The target was a STAS/SEC14 domain-containing protein from Pontibacter.

Target sequence: MSNIQEHANLKSPIAVAKTDCYELLYREDFNRIYFKIIGFWKNAGVVPDITKDLDKALELTAAGFSLLADMSGMVTHPQELNELHTQLQKRLLTAGLAYGAYIESTDKIANFQLEQTIQTSQINLKPFKSHLEAEEWLRNITAL

Starting antibody Fv: VH: EVQLVESGGGLVQPGGSLRLSCAASGFTFSDYAIHWVRQAPGKGLEWVASIRPSLGAIYYADSVKGRFTISADTSKNTAYLQMNSLRAEDTAVYYCARQGEFHPGWYWGQGTLVTVSS VL: DIQMTQSPSSLSASVGDRVTITCRASQSIYNFLAWYQQKPGKAPKLLIYSASSLESGVPSRFSGSRSGTDFTLTISSLQPEDFATYYCQQLNEAPLTFGQGTKVEIK

Predicted complex (target, then binder):
């Protein structure tokens, strides 16, 4: 007898933050943070609440949460922001990130910048070219 | 703190059946995938099956598909491996394992021996 | 399926030696690799997760590293309790495959 998946009460995603520079969403049914990085950031001053907003999202997670980071709209940031990106990545890792996926930017320099910060933070992130591919991989690996 | 205790191993004839249990404690059972891994005498580790109770997701290695069934009873914090149509090559120590709280690395139980012999 | 090729299959070493064990993945697995130690009659014990992160309570003489699809476990100064079999495991995608193991024996 198969387990009939009734269309259970799919929980609405929780919008943690939405700004011109980033968006944070949490889905309880997947235990997953969705983190979208948008455009060019002039300096850290355009994202004054980003650490606080990330902490709000992390408070919603259970152990072993996953991340889908959408970098597709990211444009290369000033080099001084590498430390901010690295610190956000370390914060995710310390909080119990098990599996992360990111969608690559079309900006090759932005992708190189991201790879550099990922090497520094050692965050568990795997690159994908599309949201569909990232979601599929996350679905499969987190079910394990 | 995390404990996984396997039981149910023993001697069985080819074609027979056994059910293994993996009793869990020290964590929220339904939040983690439980994995079965086997190790034939003198051989390496072979992943067998996985279940994620909260998601109902179930995976099997090709070598056991159709013969083994993994399940879980969240009220008892226990995963099960029902092994049917056993063959001599199924002889192994069977371990259960769970991923770490903050990383994908695994923590293991002590194992239970299954011997399939006429 | 991702193949994990471990080398050497066995080695002999003396207490105090530097020991290096490698795993090669057949395709990229990024940082999703773990190292385990197994002593005879015992369950595997986690040493290294995420390629290079040391598990709590594991001695600092153990370290892990990655170069592309090549992964290395290093024991900087072998101790008597380190004679065991070591396994790598990829955790990038199912099936979650193991290397065939490396037995470290006393010389």
């Amino acid at each position: 007898m198969s387990n009939i998946q009734e269309h259970a009460n799919l929980k609405s995603p929780i919008a943690v933050a939405k700004t011109d520079c980033y968006e944070l969403l949490y889905r309880e049914d997947f235990n997953r943070i969705y983190f979208k990085i948008i455009g060019f950031w002039k300096n850290a001053g355009v994202v004054p609440d980003i650490t606080k907003d990330l902490d709000k999202a992390l408070e919603l997670t259970a152990a072993g949460f996953s991340l889908l980071a959408d970098m597709s709209g990211m444009v290369t940031h000033p080099q001084e922001l590498n430390e901010l990106h690295t610190q956000l990545q370390k914060r995710l890792l310390t909080a119990g990130l098990a599996y992360g996926a990111y969608i690559e930017s079309t900006d090759k320099i932005a992708n190189f910048q991201l790879e550099q910060t990922i090497q520094t933070s050692q965050i568990n992130l795997k690159p994908f070219k599309s949201h569909l591919e990232a979601e599929e991989w996350l679905r499969n690996i987190t079910a394990l | 703190e995390v404990q996984l205790v396997e039981s149910g191993g023993g001697l069985v004839q080819p074609g027979g059946s056994l059910r293994l249990s993996c009793a869990a404690s020290g964590f929220t059972f339904s939040d983690y995938a439980i994995h079965w891994v086997r190790q034939a005498p003198g051989k390496g580790l072979e992943w067998v099956a996985s279940i994620r109770p909260s998601l109902g997701a179930i995976y099997y290695a090709d070598s056991v598909k159709g013969r083994f069934t993994i399940s879980a009873d969240t009220s008892k914090n226990t995963a099960y491996l029902q092994m049917n149509s056993l063959r001599a090559e199924d002889t192994a120590v069977y371990y259960c394992a769970r991923q770490g709280e903050f990383h994908p690395g695994w923590y293991w139980g002590q194992g239970t021996l299954v011997t399939v012999s006429s | 399926d991702i193949q994990m090729t471990q080398s050497p299959s066995s080695l002999s070493a003396s207490v105090g030696d530097r020991v290096t064990i490698t795993c090669r993945a057949s395709q990229s697995i990024y940082n999703f690799l773990a190292w385990y130690q197994q002593k005879p009659g015992k369950a595997p014990k986690l040493l290294i997760y995420s390629a290079s992160s040391l598990e709590s309570g594991v001695p600092s003489r153990f370290s892990g590293s990655r170069s592309g699809t090549d992964f290395t476990l290093t024991i900087s100064s072998l101790q008597p309790e380190d004679f065991a079999t070591y396994y790598c495991q990829q955790l990038n995608e199912a099936p979650l495959t193991f290397g065939q193991g490396t037995k470290v024996e006393i010389k």

Every structure and every effect on binding described here was predicted by computation, not measured.

The first design was L:S50W + L:L91I (H: and L: mark the antibody's sequentially numbered heavy and light chains; unprefixed residues are the target's). L:Ser50 in CDR-L2 had hydrogen-bonded to Asn124, and L:Leu91 in CDR-L3 to Tyr99 through its backbone. Computed binding went down, so the starting antibody remained the baseline. The tryptophan lay against Leu93, Ala98 and Asn124 without the serine's hydrogen bond, while the isoleucine kept the backbone bond. This pair alone could not show which edit was responsible.

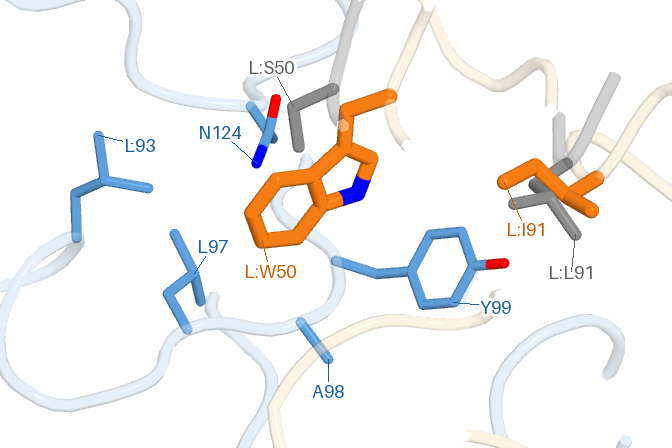
L:S50W + L:L91I near Leu93, Ala98, Tyr99 and Asn124, with old side chains gray, new ones orange and target residues blue. These views use one predicted model apiece and draw its polar contacts as dashes; the description keeps to bonds found in a majority of the models.

Next came L:L91I by itself, at the position whose backbone bonded to Tyr99. It was predicted to be very damaging. The bond survived, so the contacts did not explain the loss; perhaps a β-branched side chain suited the loop poorly. By comparison, the tryptophan in the previous design may have softened the damage.

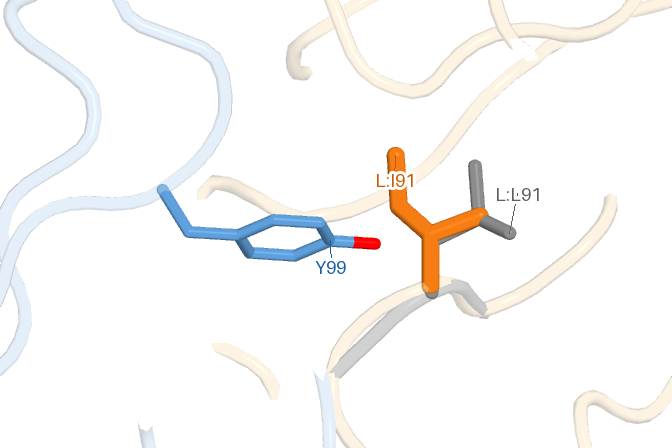
L:L91I beside Tyr99.

H:L55F + H:P104L changed a CDR-H2 leucine that rested on Ala143 and a CDR-H3 proline that rested on Tyr99. Computed binding fell steeply, and the antibody could no longer be placed reliably on the target. Crowding by the phenylalanine or loss of the proline's rigidity were both plausible causes.

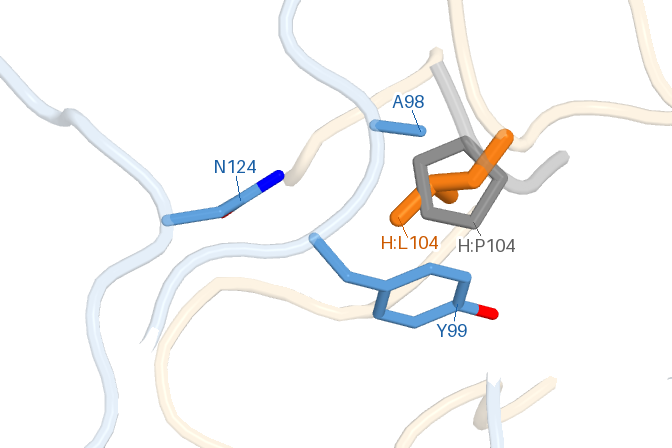
H:P104L with Ala98, Tyr99 and Asn124.

In L:Y30L + L:L96V, both side chains became smaller. L:Tyr30 in CDR-L1 had covered Lys126 and Pro127, and L:Leu96 in CDR-L3 had met the C-terminal Leu144. The pair was predicted to be severely harmful. No dependable pose emerged, so thinner packing at these two patches was only a guess at the reason.

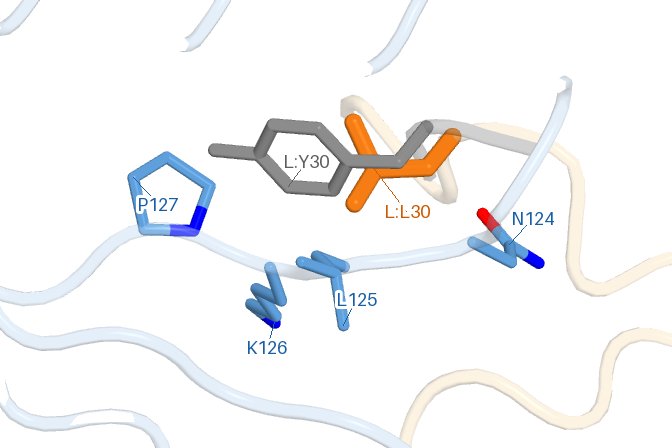
L:Y30L alongside the stretch from Asn124 to Pro127.

The design H:A33V + H:S50P + H:F102I followed. H:Ala33 in CDR-H1 had packed against Leu144, H:Ser50 had grazed it, and H:Phe102 had lain on Gly96. Computed binding went down sharply. The valine touched Ala143 and Leu144, the proline still grazed Leu144, and the isoleucine stayed on Gly96. Nearby, H:Ile58 reached Leu144 while H:Leu55 lost Ala143. Proline, which lacks a backbone NH, may have disturbed the base of CDR-H2, though no edit was isolated.

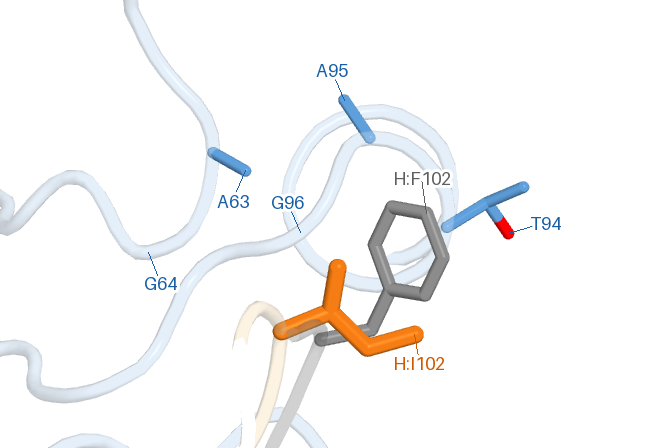
H:F102I near Ala63, Gly64 and Gly96.

H:L55V + H:P104I + L:Y30L put aliphatic replacements at the contacts with Ala143, Tyr99 and the Lys126–Pro127 pair, respectively. This was predicted to be highly damaging and gave no trustworthy pose. Each position had figured in an earlier design with the same problem, but never alone, so the cause stayed unresolved.

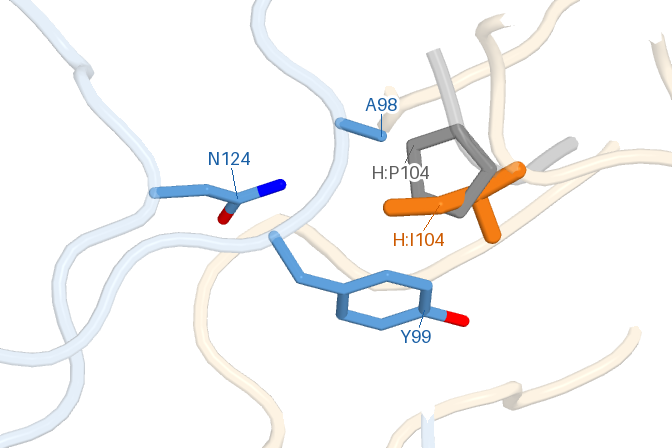
H:P104I with Ala98, Tyr99 and Asn124.

H:Q99R replaced a CDR-H3 glutamine that only brushed Gly64, Ala98, Tyr99 and Leu144. The edit was predicted to be advantageous, and this design became the baseline. The arginine packed against Leu144, H:Arg52 gained a hydrogen bond to the Ala143 backbone, and H:Phe102 moved from Gly96 to Ala63. The longer side chain probably filled loosely occupied space, and its positive charge may have suited the exposed carbonyls where the target's last helix ended.

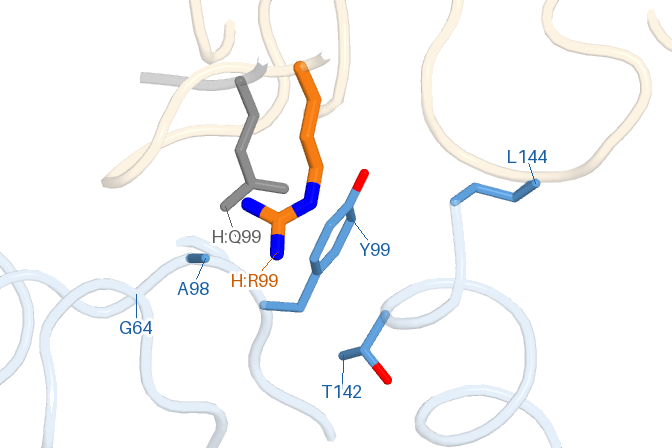
H:Q99R among Gly64, Tyr99, Thr142 and Leu144.

On that background came H:H35F + H:E101N + L:L96F. H:His35 and L:Leu96 had both contacted Leu144, and H:Glu101 had leaned on Ala63. Computed binding dropped a long way. Both phenylalanines touched Leu144, with L:Phe96 also reaching Ile141, while the asparagine only skimmed Ala63 and Gly64. Two phenyl rings may have crowded the terminal leucine or left its polar end poorly accommodated.

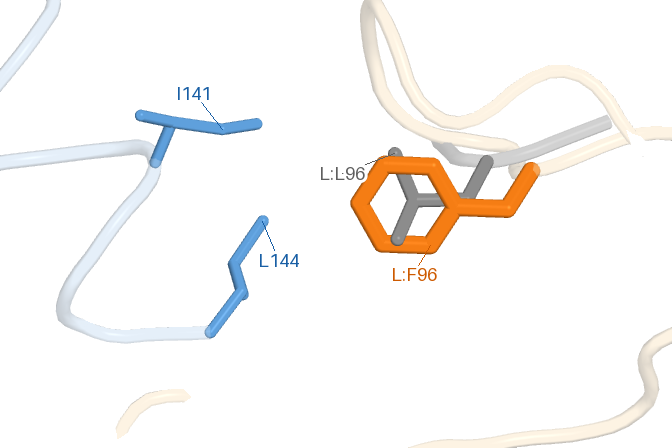
L:L96F next to Ile141 and Leu144.

H:R52S + H:R99K exchanged two arginines. H:Arg52 had bonded to the backbone of Thr142 and Ala143 and packed against the latter, while H:Arg99 had touched Leu144. The result was predicted to be harmful. The serine kept only the Ala143 bond, the lysine stayed on Leu144, and H:Leu55 picked up Arg139 and Asn140. At least one guanidinium group was probably useful around this helix end.

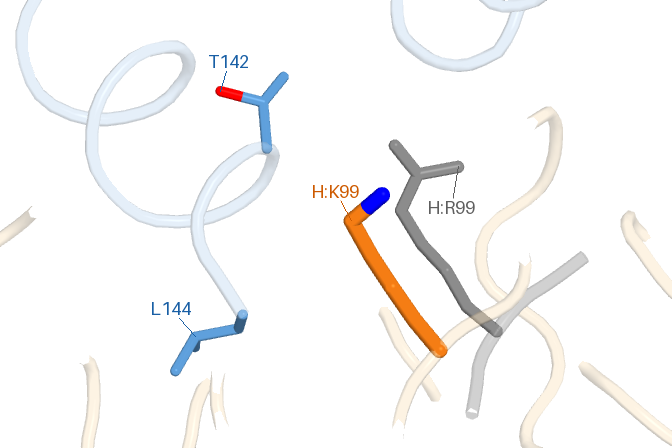
H:R99K beside Thr142 and Leu144.

L:N92M + L:E93D altered neighbours in CDR-L3. L:Asn92 had packed against and hydrogen-bonded to Lys126, with its backbone bonded to Trp137, whereas L:Glu93 had scarcely reached Lys126 and Ile141. Computed binding went up, and both edits joined the baseline. The methionine gave up the Lys126 hydrogen bond but kept the other contacts, and the aspartate formed a salt bridge with Lys126 and a hydrogen bond to Trp137. L:Asn31 also engaged Asn124, and H:Phe102 regained Gly96. The shorter acid seemed better positioned for the lysine, although the gain belonged to the pair.

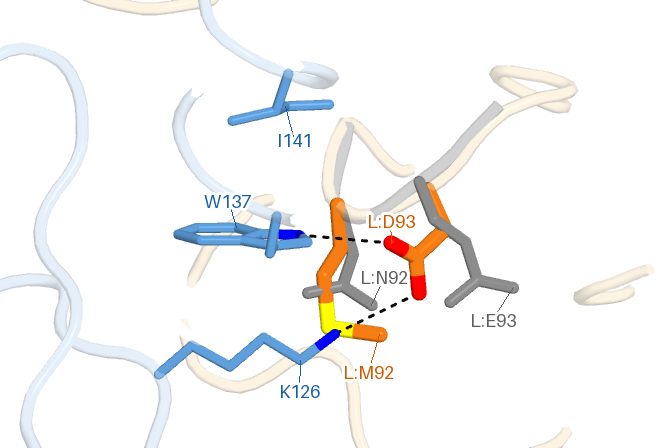
L:N92M + L:E93D with Lys126, Trp137 and Ile141.

With L:F32K + L:S52G, the edits fell on a CDR-L1 ring lying against Tyr99, Asn124 and Trp137 and a CDR-L2 serine bonded to Gln122. They were predicted to be very harmful. The lysine bonded to the Ala98 backbone, the glycine made no lasting contact, and the antibody shifted, losing its CDR-H3 packing with Ala63, Gly96 and Tyr99. A charged side chain was probably a poor substitute on this partly aromatic surface, and the missing serine bond may have contributed.

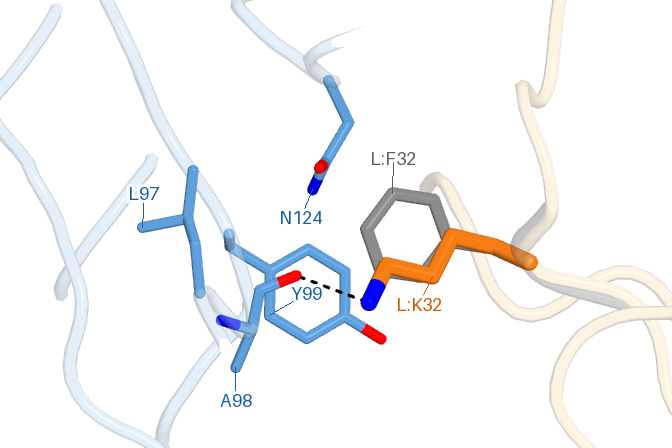
L:F32K near Ala98, Tyr99 and Asn124, with the old binder superimposed on the new pose.

The next design was H:A57S + H:E101S + H:P104L. H:Ala57 had made no consistent contact, H:Glu101 had touched Ala63, and H:Pro104 had touched Tyr99. Together the edits were predicted to be helpful, and all were carried forward. The serines made only glancing contacts, but the leucine spanned Tyr99 and Ile141. H:Arg99 now bonded to the Ile141 backbone, and L:Phe32 added Leu125 and Lys126. That hydrophobic bridge was a plausible, unproven source of the gain. It also cast suspicion on H:L55F in the earlier pairing with H:P104L, though the background had changed.

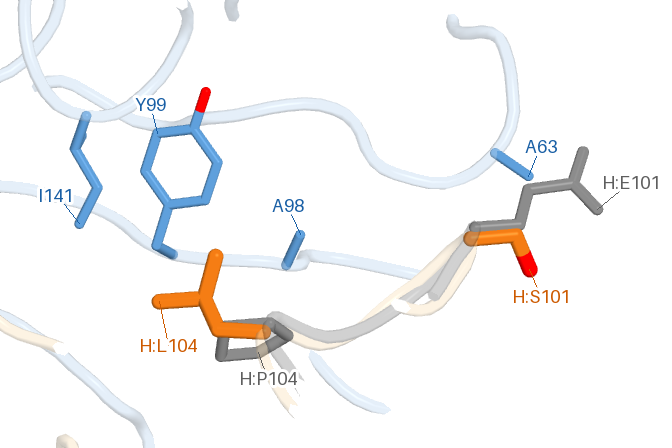
H:P104L + H:E101S with Ala63, Ala98, Tyr99 and Ile141.

H:R52N + H:F102H replaced the arginine that bonded to the Thr142 backbone and touched Ala143, along with the ring over Gly96. The pair was predicted to be tolerated, with essentially no change, and the baseline stood. The asparagine packed against Ala143 and bonded to its backbone, while the histidine settled on Ala63. Each apparently traded one contact for a comparable one.

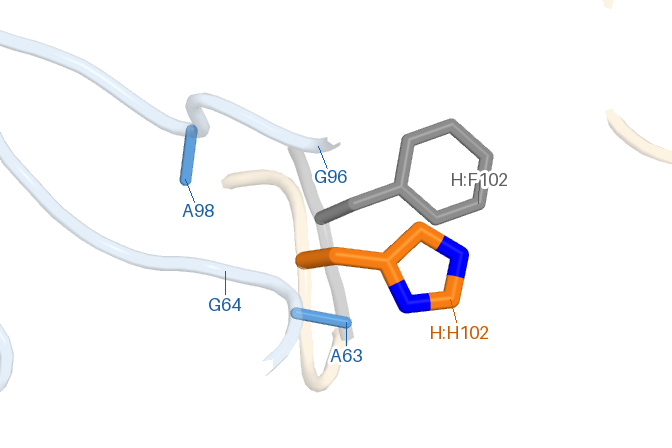
H:F102H near Ala63, Gly64, Gly96 and Ala98.

H:R99Y changed only the arginine bonded to the Ile141 backbone. Computed binding went down heavily. The tyrosine packed against Thr142 without that bond. H:Ala33 slid from Leu144 to Ala143, H:Leu55 lost Ala143, and H:Arg52 switched from the Thr142 backbone to its side chain. A rigid, neutral ring probably could not cap the helix as arginine did, and seemed to unsettle the surrounding contacts.

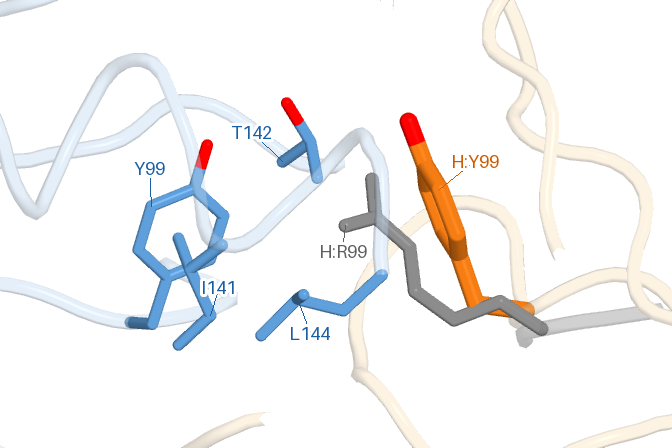
H:R99Y among Tyr99, Ile141, Thr142 and Leu144.

The best design overall carried H:A57S + H:Q99R + H:E101S + H:P104L + L:N92M + L:E93D. Its predicted binding was far better than that of the starting antibody, and its interface was modelled with confidence.

Final sequence: VH: EVQLVESGGGLVQPGGSLRLSCAASGFTFSDYAIHWVRQAPGKGLEWVASIRPSLGSIYYADSVKGRFTISADTSKNTAYLQMNSLRAEDTAVYYCARRGSFHLGWYWGQGTLVTVSS VL: DIQMTQSPSSLSASVGDRVTITCRASQSIYNFLAWYQQKPGKAPKLLIYSASSLESGVPSRFSGSRSGTDFTLTISSLQPEDFATYYCQQLMDAPLTFGQGTKVEIK

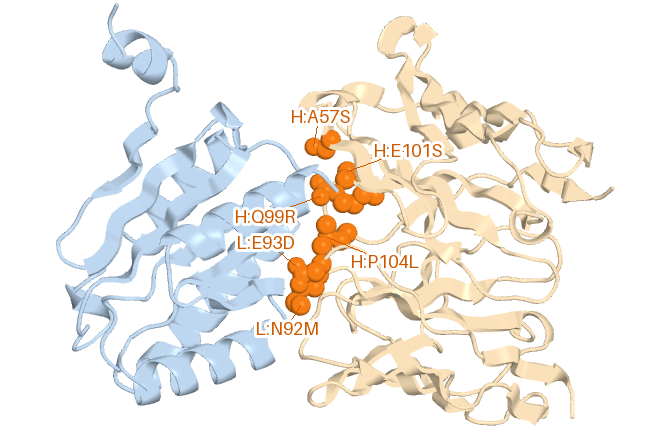
The final complex, with the target pale blue, the binder pale orange and side chains that differ from the start as orange spheres.

The predictions favored a binder that held the target's C-terminal helix end and the neighbouring strand together. Leu144 sat among H:Ala33, H:His35, H:Tyr59 and L:Leu96, with H:Leu55 on Ala143 and hydrogen-bond donors facing the exposed backbone. Arginine at H:99 was the clearest single preference, whereas H:52 and H:102 accepted asparagine and histidine as a pair. Leucine at H:104, bridging Tyr99 and Ile141, was favored in the company of serines at H:57 and H:101. Along the strand, the preferred design kept aromatic rings at L:30 and L:32 and placed methionine at L:92 and aspartate at L:93 against Lys126.

The predictions argued directly against isoleucine at L:91 and tyrosine at H:99. From combined edits only, they also disfavored lysine at L:32, leucine at L:30, proline at H:50, replacing H:Leu55, and resizing the residues at H:33, H:35 and L:96 that cradled Leu144.